A minibinder against a LytTR family DNA-binding domain

The surface this binder covers is made largely of β-strands and their adjoining loops, with aromatic and aliphatic side chains lying among charged and polar ones. It belongs to a LytTR family DNA-binding domain-containing protein from Chitinophagaceae. The binder, 81 residues long, meets it mainly with three strands of its own. All structures here come from computation, as does every verdict on whether binding rises, falls or holds steady.

Target sequence: MRPPFFIWQDRVLKKIQPEDVIAISSEKNYIKIFVTGNGYYLVRSTLTAALKKLPSDLIKRVHNRLAVSVNYADYIAKDHLQIEGGENPLPISRLHYRAFINSLNIIGGDDSGKKRNSRK

Starting binder: MTMKEKKKKFKKAEKIFKRLVKEHKGYGGLIFLSDDGKNYFAIVFKKEHGFSSIYVSAELSLEEVEKRLKEQIEKFVRKTQ

The predicted pose of the binder on its target:
Amino acid sequence: MRPPFFIWQDRVLKKIQPEDVIAISSEKNYIKIFVTGNGYYLVRSTLTAALKKLPSDLIKRVHNRLAVSVNYADYIAKDHLQIEGGENPLPISRLHYRAFINSLNIIGGDDSGKKRNSRK
Amino acid sequence: MTMKEKKKKFKKAEKIFKRLVKEHKGYGGLIFLSDDGKNYFAIVFKKEHGFSSIYVSAELSLEEVEKRLKEQIEKFVRKTQ
Repeated sequence: MRPPFFIWQDRVLKKIQPEDVIAISSEKNYIKIFVTGNGYYLVRSTLTAALKKLPSDLIKRVHNRLAVSVNYADYIAKDHLQIEGGENPLPISRLHYRAFINSLNIIGGDDSGKKRNSRK
Repeated sequence: MTMKEKKKKFKKAEKIFKRLVKEHKGYGGLIFLSDDGKNYFAIVFKKEHGFSSIYVSAELSLEEVEKRLKEQIEKFVRKTQ
């Protein structure tokens, strides 16, 4: 079980469990931390600063302005991913793709590009 | 179309997206251009209602992009009213 983190909300500290985080978006000097139960918290921070305080094995950067929880990343392609329960994909930037993929626990190899005679 | 031209078109699509979101009080959103310039990804959100993701081909005309963005934004708005 991961330790909780805290964010300032209206001059009080709000406790958040990392496992409740779905995604984090950023714009200007604010991030939005989207959590289970259909809410988000607005926090004055950069995404980079926030990620330093979050479990890096769980909350992963996929774009300059976006991070996702691997607990909610259902299908992952080269330039996008699907969040559990979402209808449409979210972007993965080229800059972040390799670090993101290399950080995942992946079983087996990608056979989709194999062109040699497979009956060898 | 060059990547410079795709980014210029994206700036126009971003302005359209922000205007469409602003038509609904309390809603916000972000829109992204894919690295190859072929797709727009967006999120629309409202406090206490989370977010919804939006996907539109960037190869469509701006008129069709606007139509698709409006439809998907309004779908989320209806769901969250």

Each trial mutates the template, the best design so far, and is compared with it.

The first trial is L30Q/F41Y. On the binder's first strand, Leu30 rests against target Glu27; on its second, Phe41 lies against target His80, Pro89 and Pro91. Predicted binding is improved, and both mutations enter the template. Gln30 keeps the Glu27 contact and hydrogen bonds to target Ser25 and the Ser26 backbone, while Tyr41 also reaches target Leu90. Either mutation could be responsible.

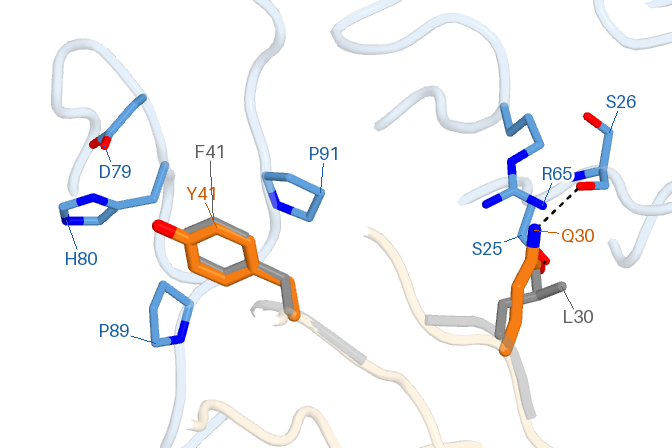
L30Q/F41Y near target Ser25, Ser26, His80, Pro89 and Pro91, with old side chains gray, new ones orange and target residues blue. Dashes in these pictures mark polar contacts in a single prediction; the text follows the consensus of the predictions, so the two can differ.

F51L alters the third strand, where the binder's Phe51 packs against target Ile22 and Phe34. The result is a large predicted loss. Leucine holds on to Phe34 but not Ile22, and probably covers this hydrophobic patch less well than a broad ring does.

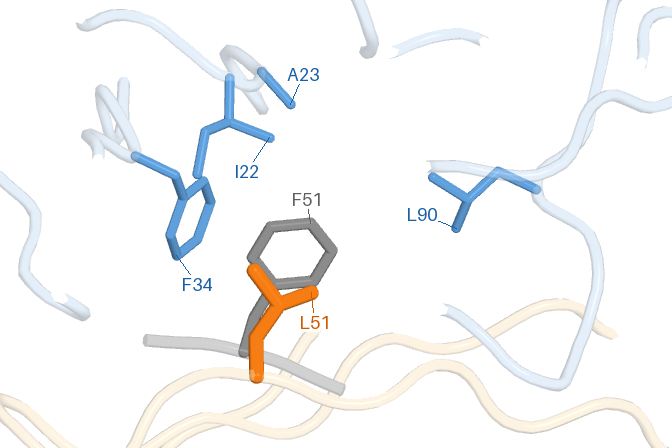
F51L beside target Ile22, Ala23, Phe34 and Leu90.

I43M changes a second-strand residue that also touches target Phe34. It is predicted to strengthen binding and is carried forward. Met43 reaches target Leu90 as well as Phe34, and the binder's Phe51 now meets Leu90 too. The longer, flexible chain seems to knit the hydrophobic cluster together.

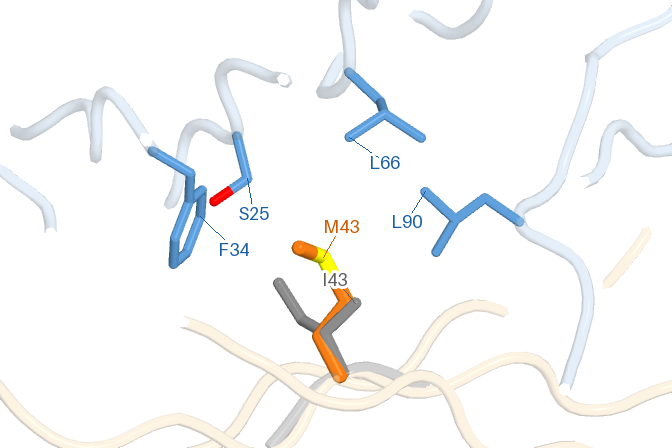
I43M among target Ser25, Phe34, Leu66 and Leu90.

S53V replaces a third-strand serine that hydrogen bonds to target Asn88 through both backbone and side chain. Predicted binding is reduced. Valine adds contacts with target Pro89 and Leu90 but cannot bond to the Asn88 backbone as the hydroxyl did, and the salt bridge from binder Lys75 to target Glu87 disappears. The extra packing apparently does not repay those polar interactions.

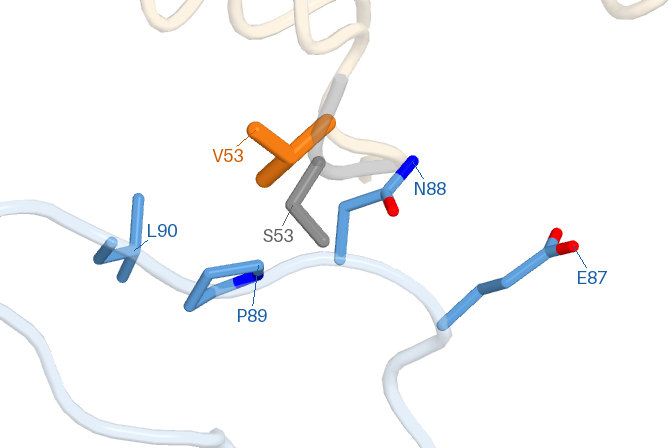
S53V against target Glu87, Asn88, Pro89 and Leu90.

In F32N/G50Q, the binder gives up a first-strand ring lying against target His63, Arg65 and Pro91, and a third-strand glycine whose backbone pairs with that of target Asn38. This is predicted to weaken binding severely. No reliable binding arrangement emerges, so there are no new contacts to read. Lost aromatic packing and a strained backbone are both plausible causes.

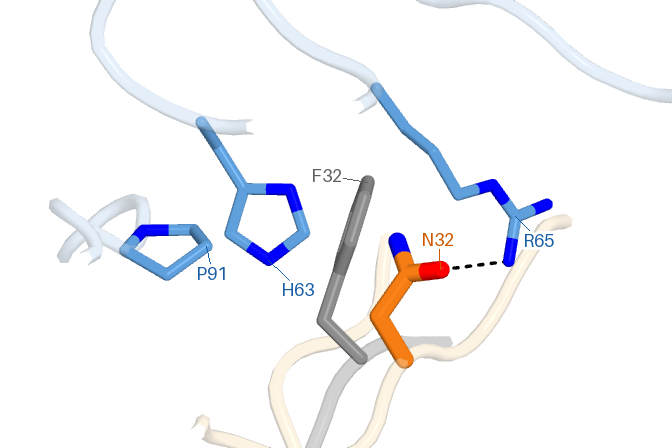
The F32N site with target His63, Arg65 and Pro91.

S53N/Y55H changes two third-strand residues that both touch target Asn88. Predicted binding falls sharply. Asn53 preserves the hydrogen bonds and adds target Leu90, His55 still meets Asn88, and binder Phe51 slips off Leu90. These modest shifts hardly explain so large a drop.

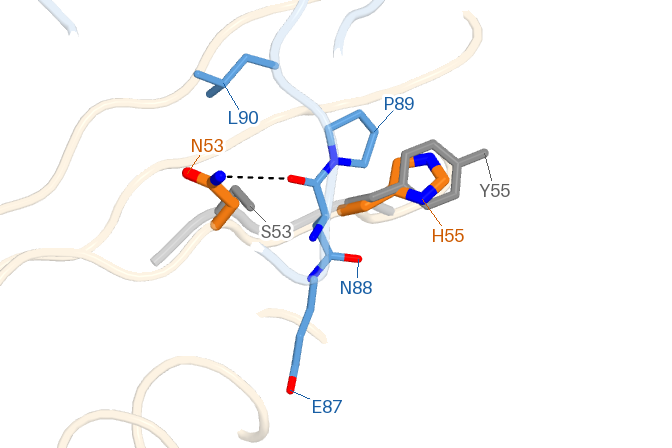
S53N/Y55H along target Glu87, Asn88, Pro89 and Leu90.

F45D puts a carboxylate on the second strand, in place of a ring that contacts target Lys32, Phe34 and Tyr40. It brings a large predicted gain and joins the template. Asp45 retains those neighbors and forms a salt bridge with Lys32, which probably outweighs its closeness to the target's acidic Glu27. Elsewhere, binder Met43 gains target Ser25 and Leu66, binder Gln30 trades its bond with Ser25 for one with target Arg65, and binder Glu14 no longer sits near Glu27. This wider settling may contribute.

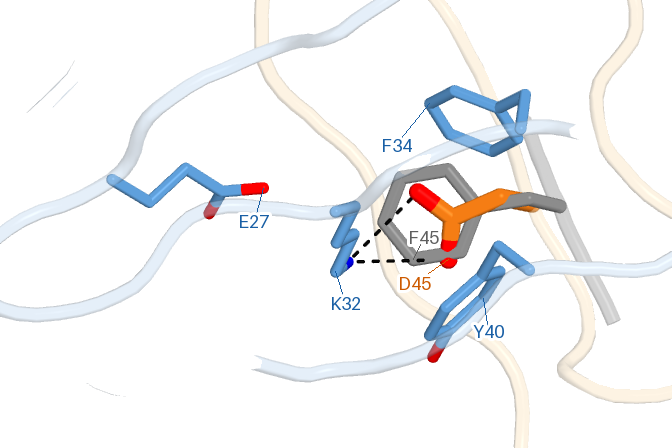
F45D with target Glu27, Lys32, Phe34 and Tyr40.

D35Y falls in a binder loop, where Asp35 touches target Arg94 and hydrogen bonds to its backbone. The mutation is predicted to diminish binding. Tyrosine bonds to the Arg94 side chain instead, and binder Gln72 loses its bond to target Asn88. A small acid may simply suit this basic spot better.

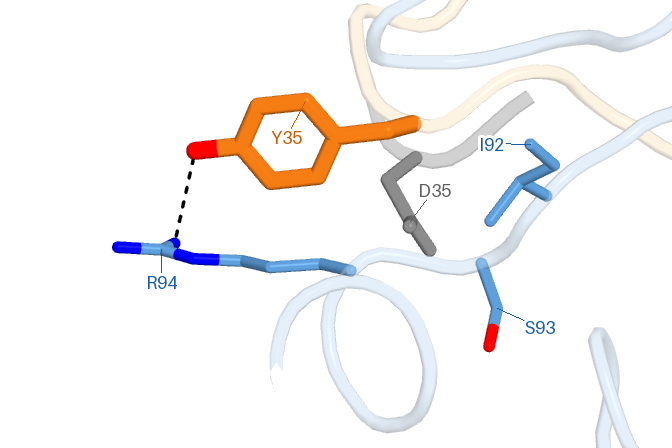
D35Y beside target Ile92, Ser93 and Arg94.

F51H returns to the binder's Phe51, now lying against target Phe34 and Leu90. Predicted binding is reduced. Histidine keeps only Phe34, and the hydrogen bonds from binder Gly50 to target Asn38 and binder Gln72 to target Asn88 lapse. Like leucine, this smaller and more polar ring seems to cover too little of the patch.

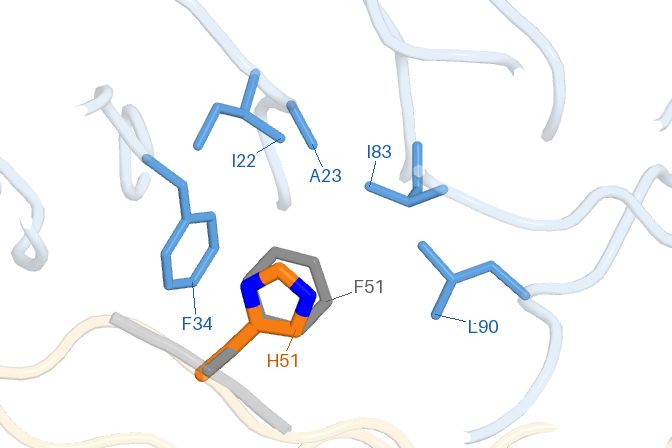
F51H among target Ile22, Phe34, Ile83 and Leu90.

I31W/Y41F enlarges a first-strand residue that only grazes target Arg65, and strips the hydroxyl from the ring lying on target His80, Pro89 and Pro91. The pair gives a predicted loss. Trp31 bonds to Arg65 through its backbone and Phe41 adds target Leu90, but binder Met43 leaves target Ser25 and Leu66, and binder Gln30 releases target Ser26. The sheet may sit less well, through either mutation.

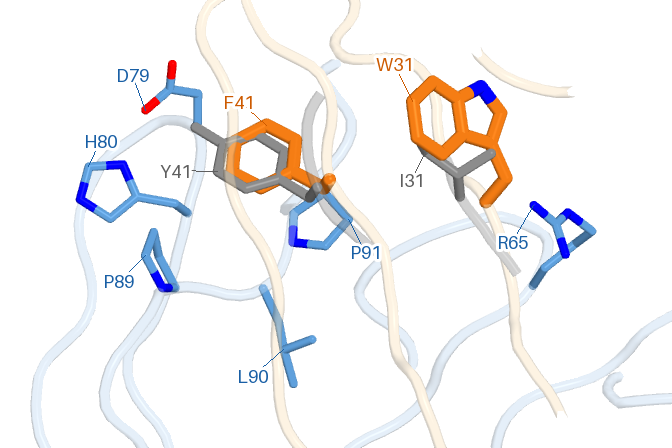
I31W/Y41F near target Arg65, His80, Pro89, Leu90 and Pro91.

Q30Y replaces the binder glutamine that touches target Glu27 and hydrogen bonds to Arg65 and the Ser26 backbone. It is predicted to weaken binding. Tyrosine bonds to Arg65 and packs against it, but gives up Ser26 and Glu27, while binder Phe32 loses touch with Arg65. The ring may be too bulky here.

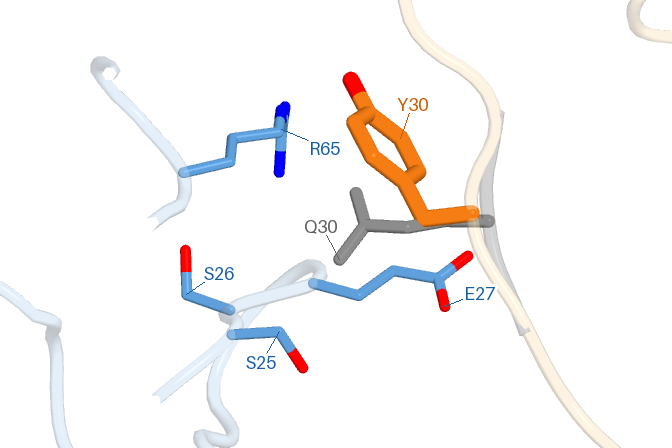
Q30Y with target Ser25, Ser26, Glu27 and Arg65.

Q30L exchanges the same glutamine, with its bonds to target Ser26 and Arg65, for the original leucine. Predicted binding is essentially unchanged, and Gln30 stays. Leucine just leans on Arg65, and binder Phe32 again parts from that arginine, this time gaining target Leu66. The glutamine's hydrogen bonds thus look dispensable, and size seems the likelier problem for tyrosine.

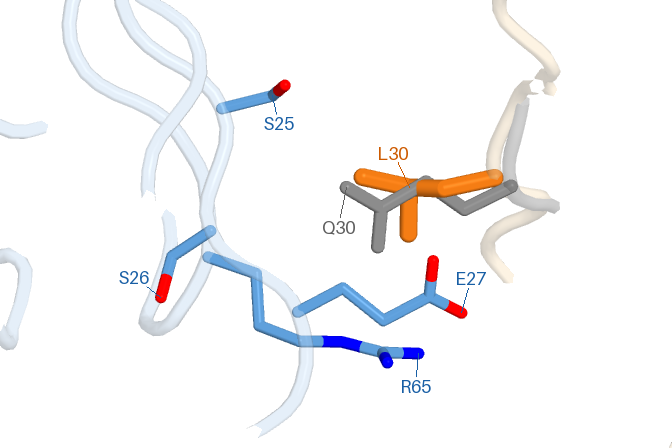
Q30L with target Ser25, Ser26, Glu27 and Arg65.

F51M/S53M replaces both the binder's ring on target Phe34 and Leu90 and its serine on target Asn88. Predicted binding is reduced. Met51 touches only Phe34, and Met53 reaches Leu90 but lacks the side-chain bond to Asn88. Binder Met43 also loses target Leu66 and Leu90. Both changes echo earlier losses, though their shares cannot be separated.

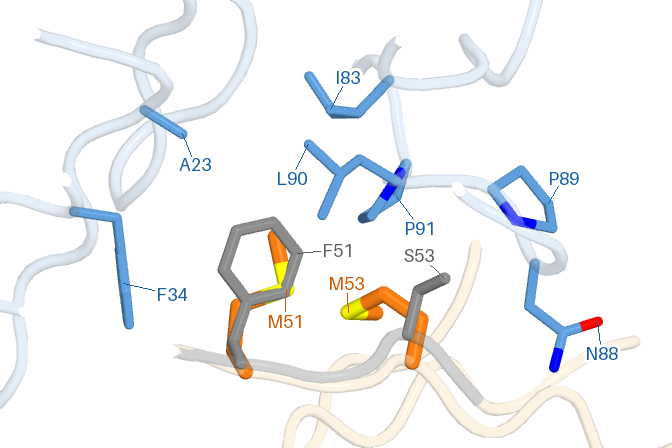
F51M/S53M near target Phe34, Asn88, Pro89 and Leu90.

S53T adds a methyl group to the binder serine bonded to target Asn88. Predicted binding holds about level, and the template keeps serine. Threonine preserves the hydrogen bonds and touches target Leu90, while binder Phe51 shifts from Leu90 to target Ile22. Since threonine and valine are nearly the same shape, the hydroxyl is probably what valine lacked.

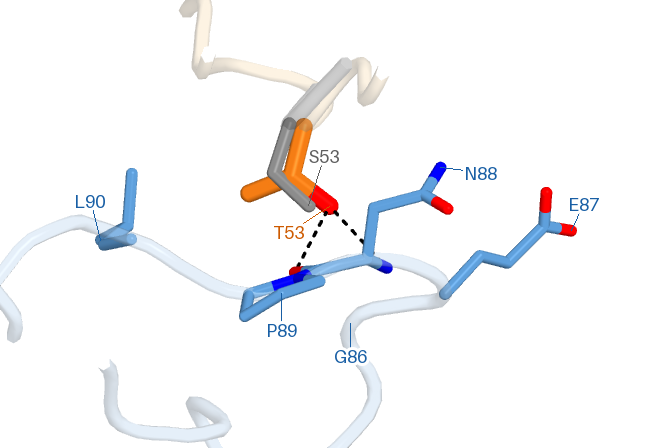
S53T against target Glu87, Asn88, Pro89 and Leu90.

I31R/K46Y mutates two peripheral strand residues, which lightly brush target Arg65 and Tyr40, respectively. The combination is predicted to diminish binding. Arg31 gains a salt bridge to target Glu27 and a backbone bond to Arg65, whereas Tyr46 finds no lasting partner. The contacts do not account for the loss.

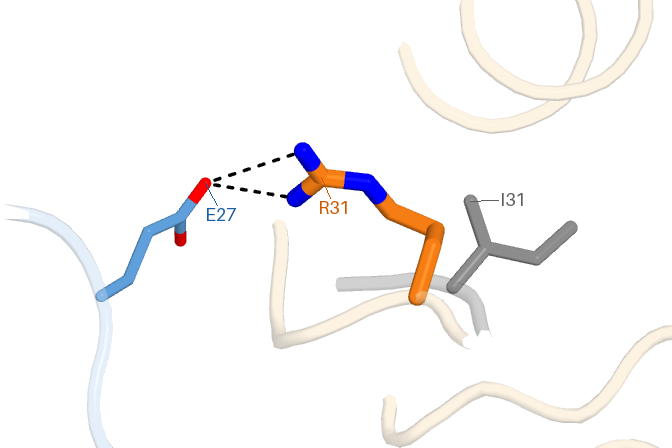
I31R with target Glu27.

Q30Y/I54L replaces the binder glutamine spanning target Ser26, Glu27 and Arg65, along with a third-strand isoleucine that scarcely reaches target Asn88. There is a predicted loss. Tyr30 contacts Glu27 and Arg65 but not Ser26, Leu54 stays marginal, and binder Gln72 releases Asn88. Q30Y was unfavorable alone, so it may be explanation enough.

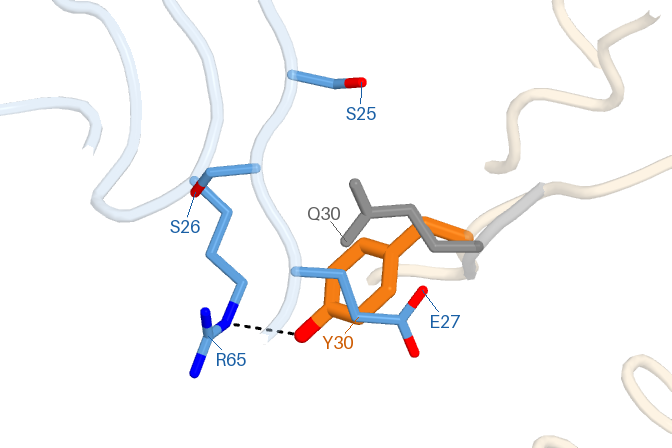
Q30Y with target Ser25, Ser26, Glu27 and Arg65.

K47L changes a binder loop residue that packs against target Tyr40 and pairs with it backbone to backbone. Predicted binding is about the same, and lysine is retained. Leucine makes both interactions, suggesting that the charge matters little. The backbone bonds from binder His49 and Gly50 to target Asn38 vanish without evident cost.

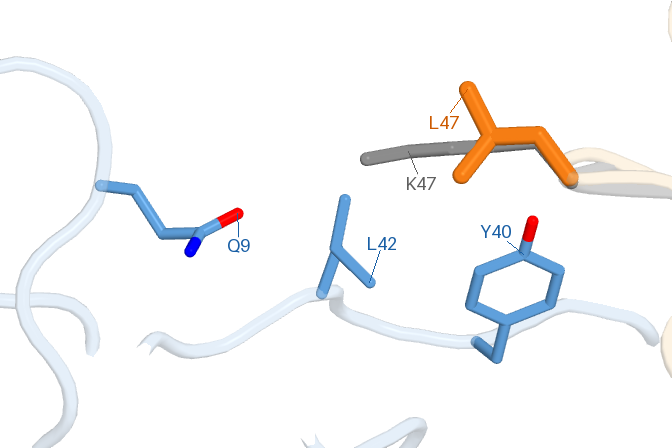
K47L beside target Gln9, Tyr40 and Leu42.

The best design overall is L30Q/F41Y/I43M/F45D, with a confidently modelled interface and predicted binding far better than at the start.

Final binder: MTMKEKKKKFKKAEKIFKRLVKEHKGYGGQIFLSDDGKNYYAMVDKKEHGFSSIYVSAELSLEEVEKRLKEQIEKFVRKTQ

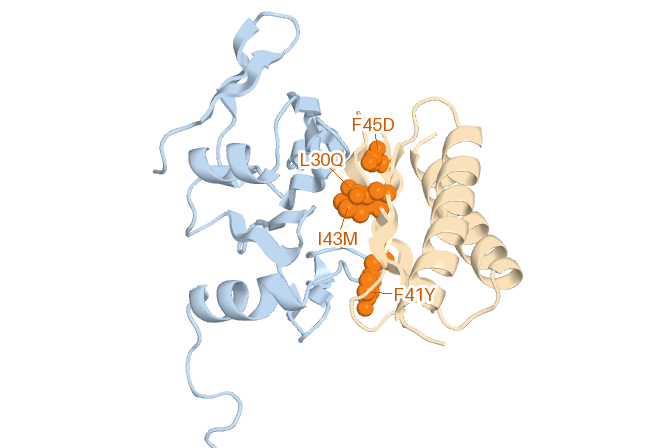
The final complex, target pale blue and binder pale orange, with side chains that differ from the start as orange spheres.

For this target, the predictions favor a binder that fills the hydrophobic patch around target Phe34, Leu66 and Leu90 with a flexible methionine at binder position 43 and phenylalanine at 51. They favor aspartate at 45 to pair with target Lys32, a small hydroxyl side chain at 53 for target Asn88, and aspartate over tyrosine at 35 beside target Arg94. The binder's rings at 32 and 41, flanking target Pro91, appear worth keeping, though neither was tested alone. Binder position 30 accepts glutamine or leucine, and 47 lysine or leucine. The predictions argue against smaller or more polar residues at 51, valine at 53 and tyrosine at 30.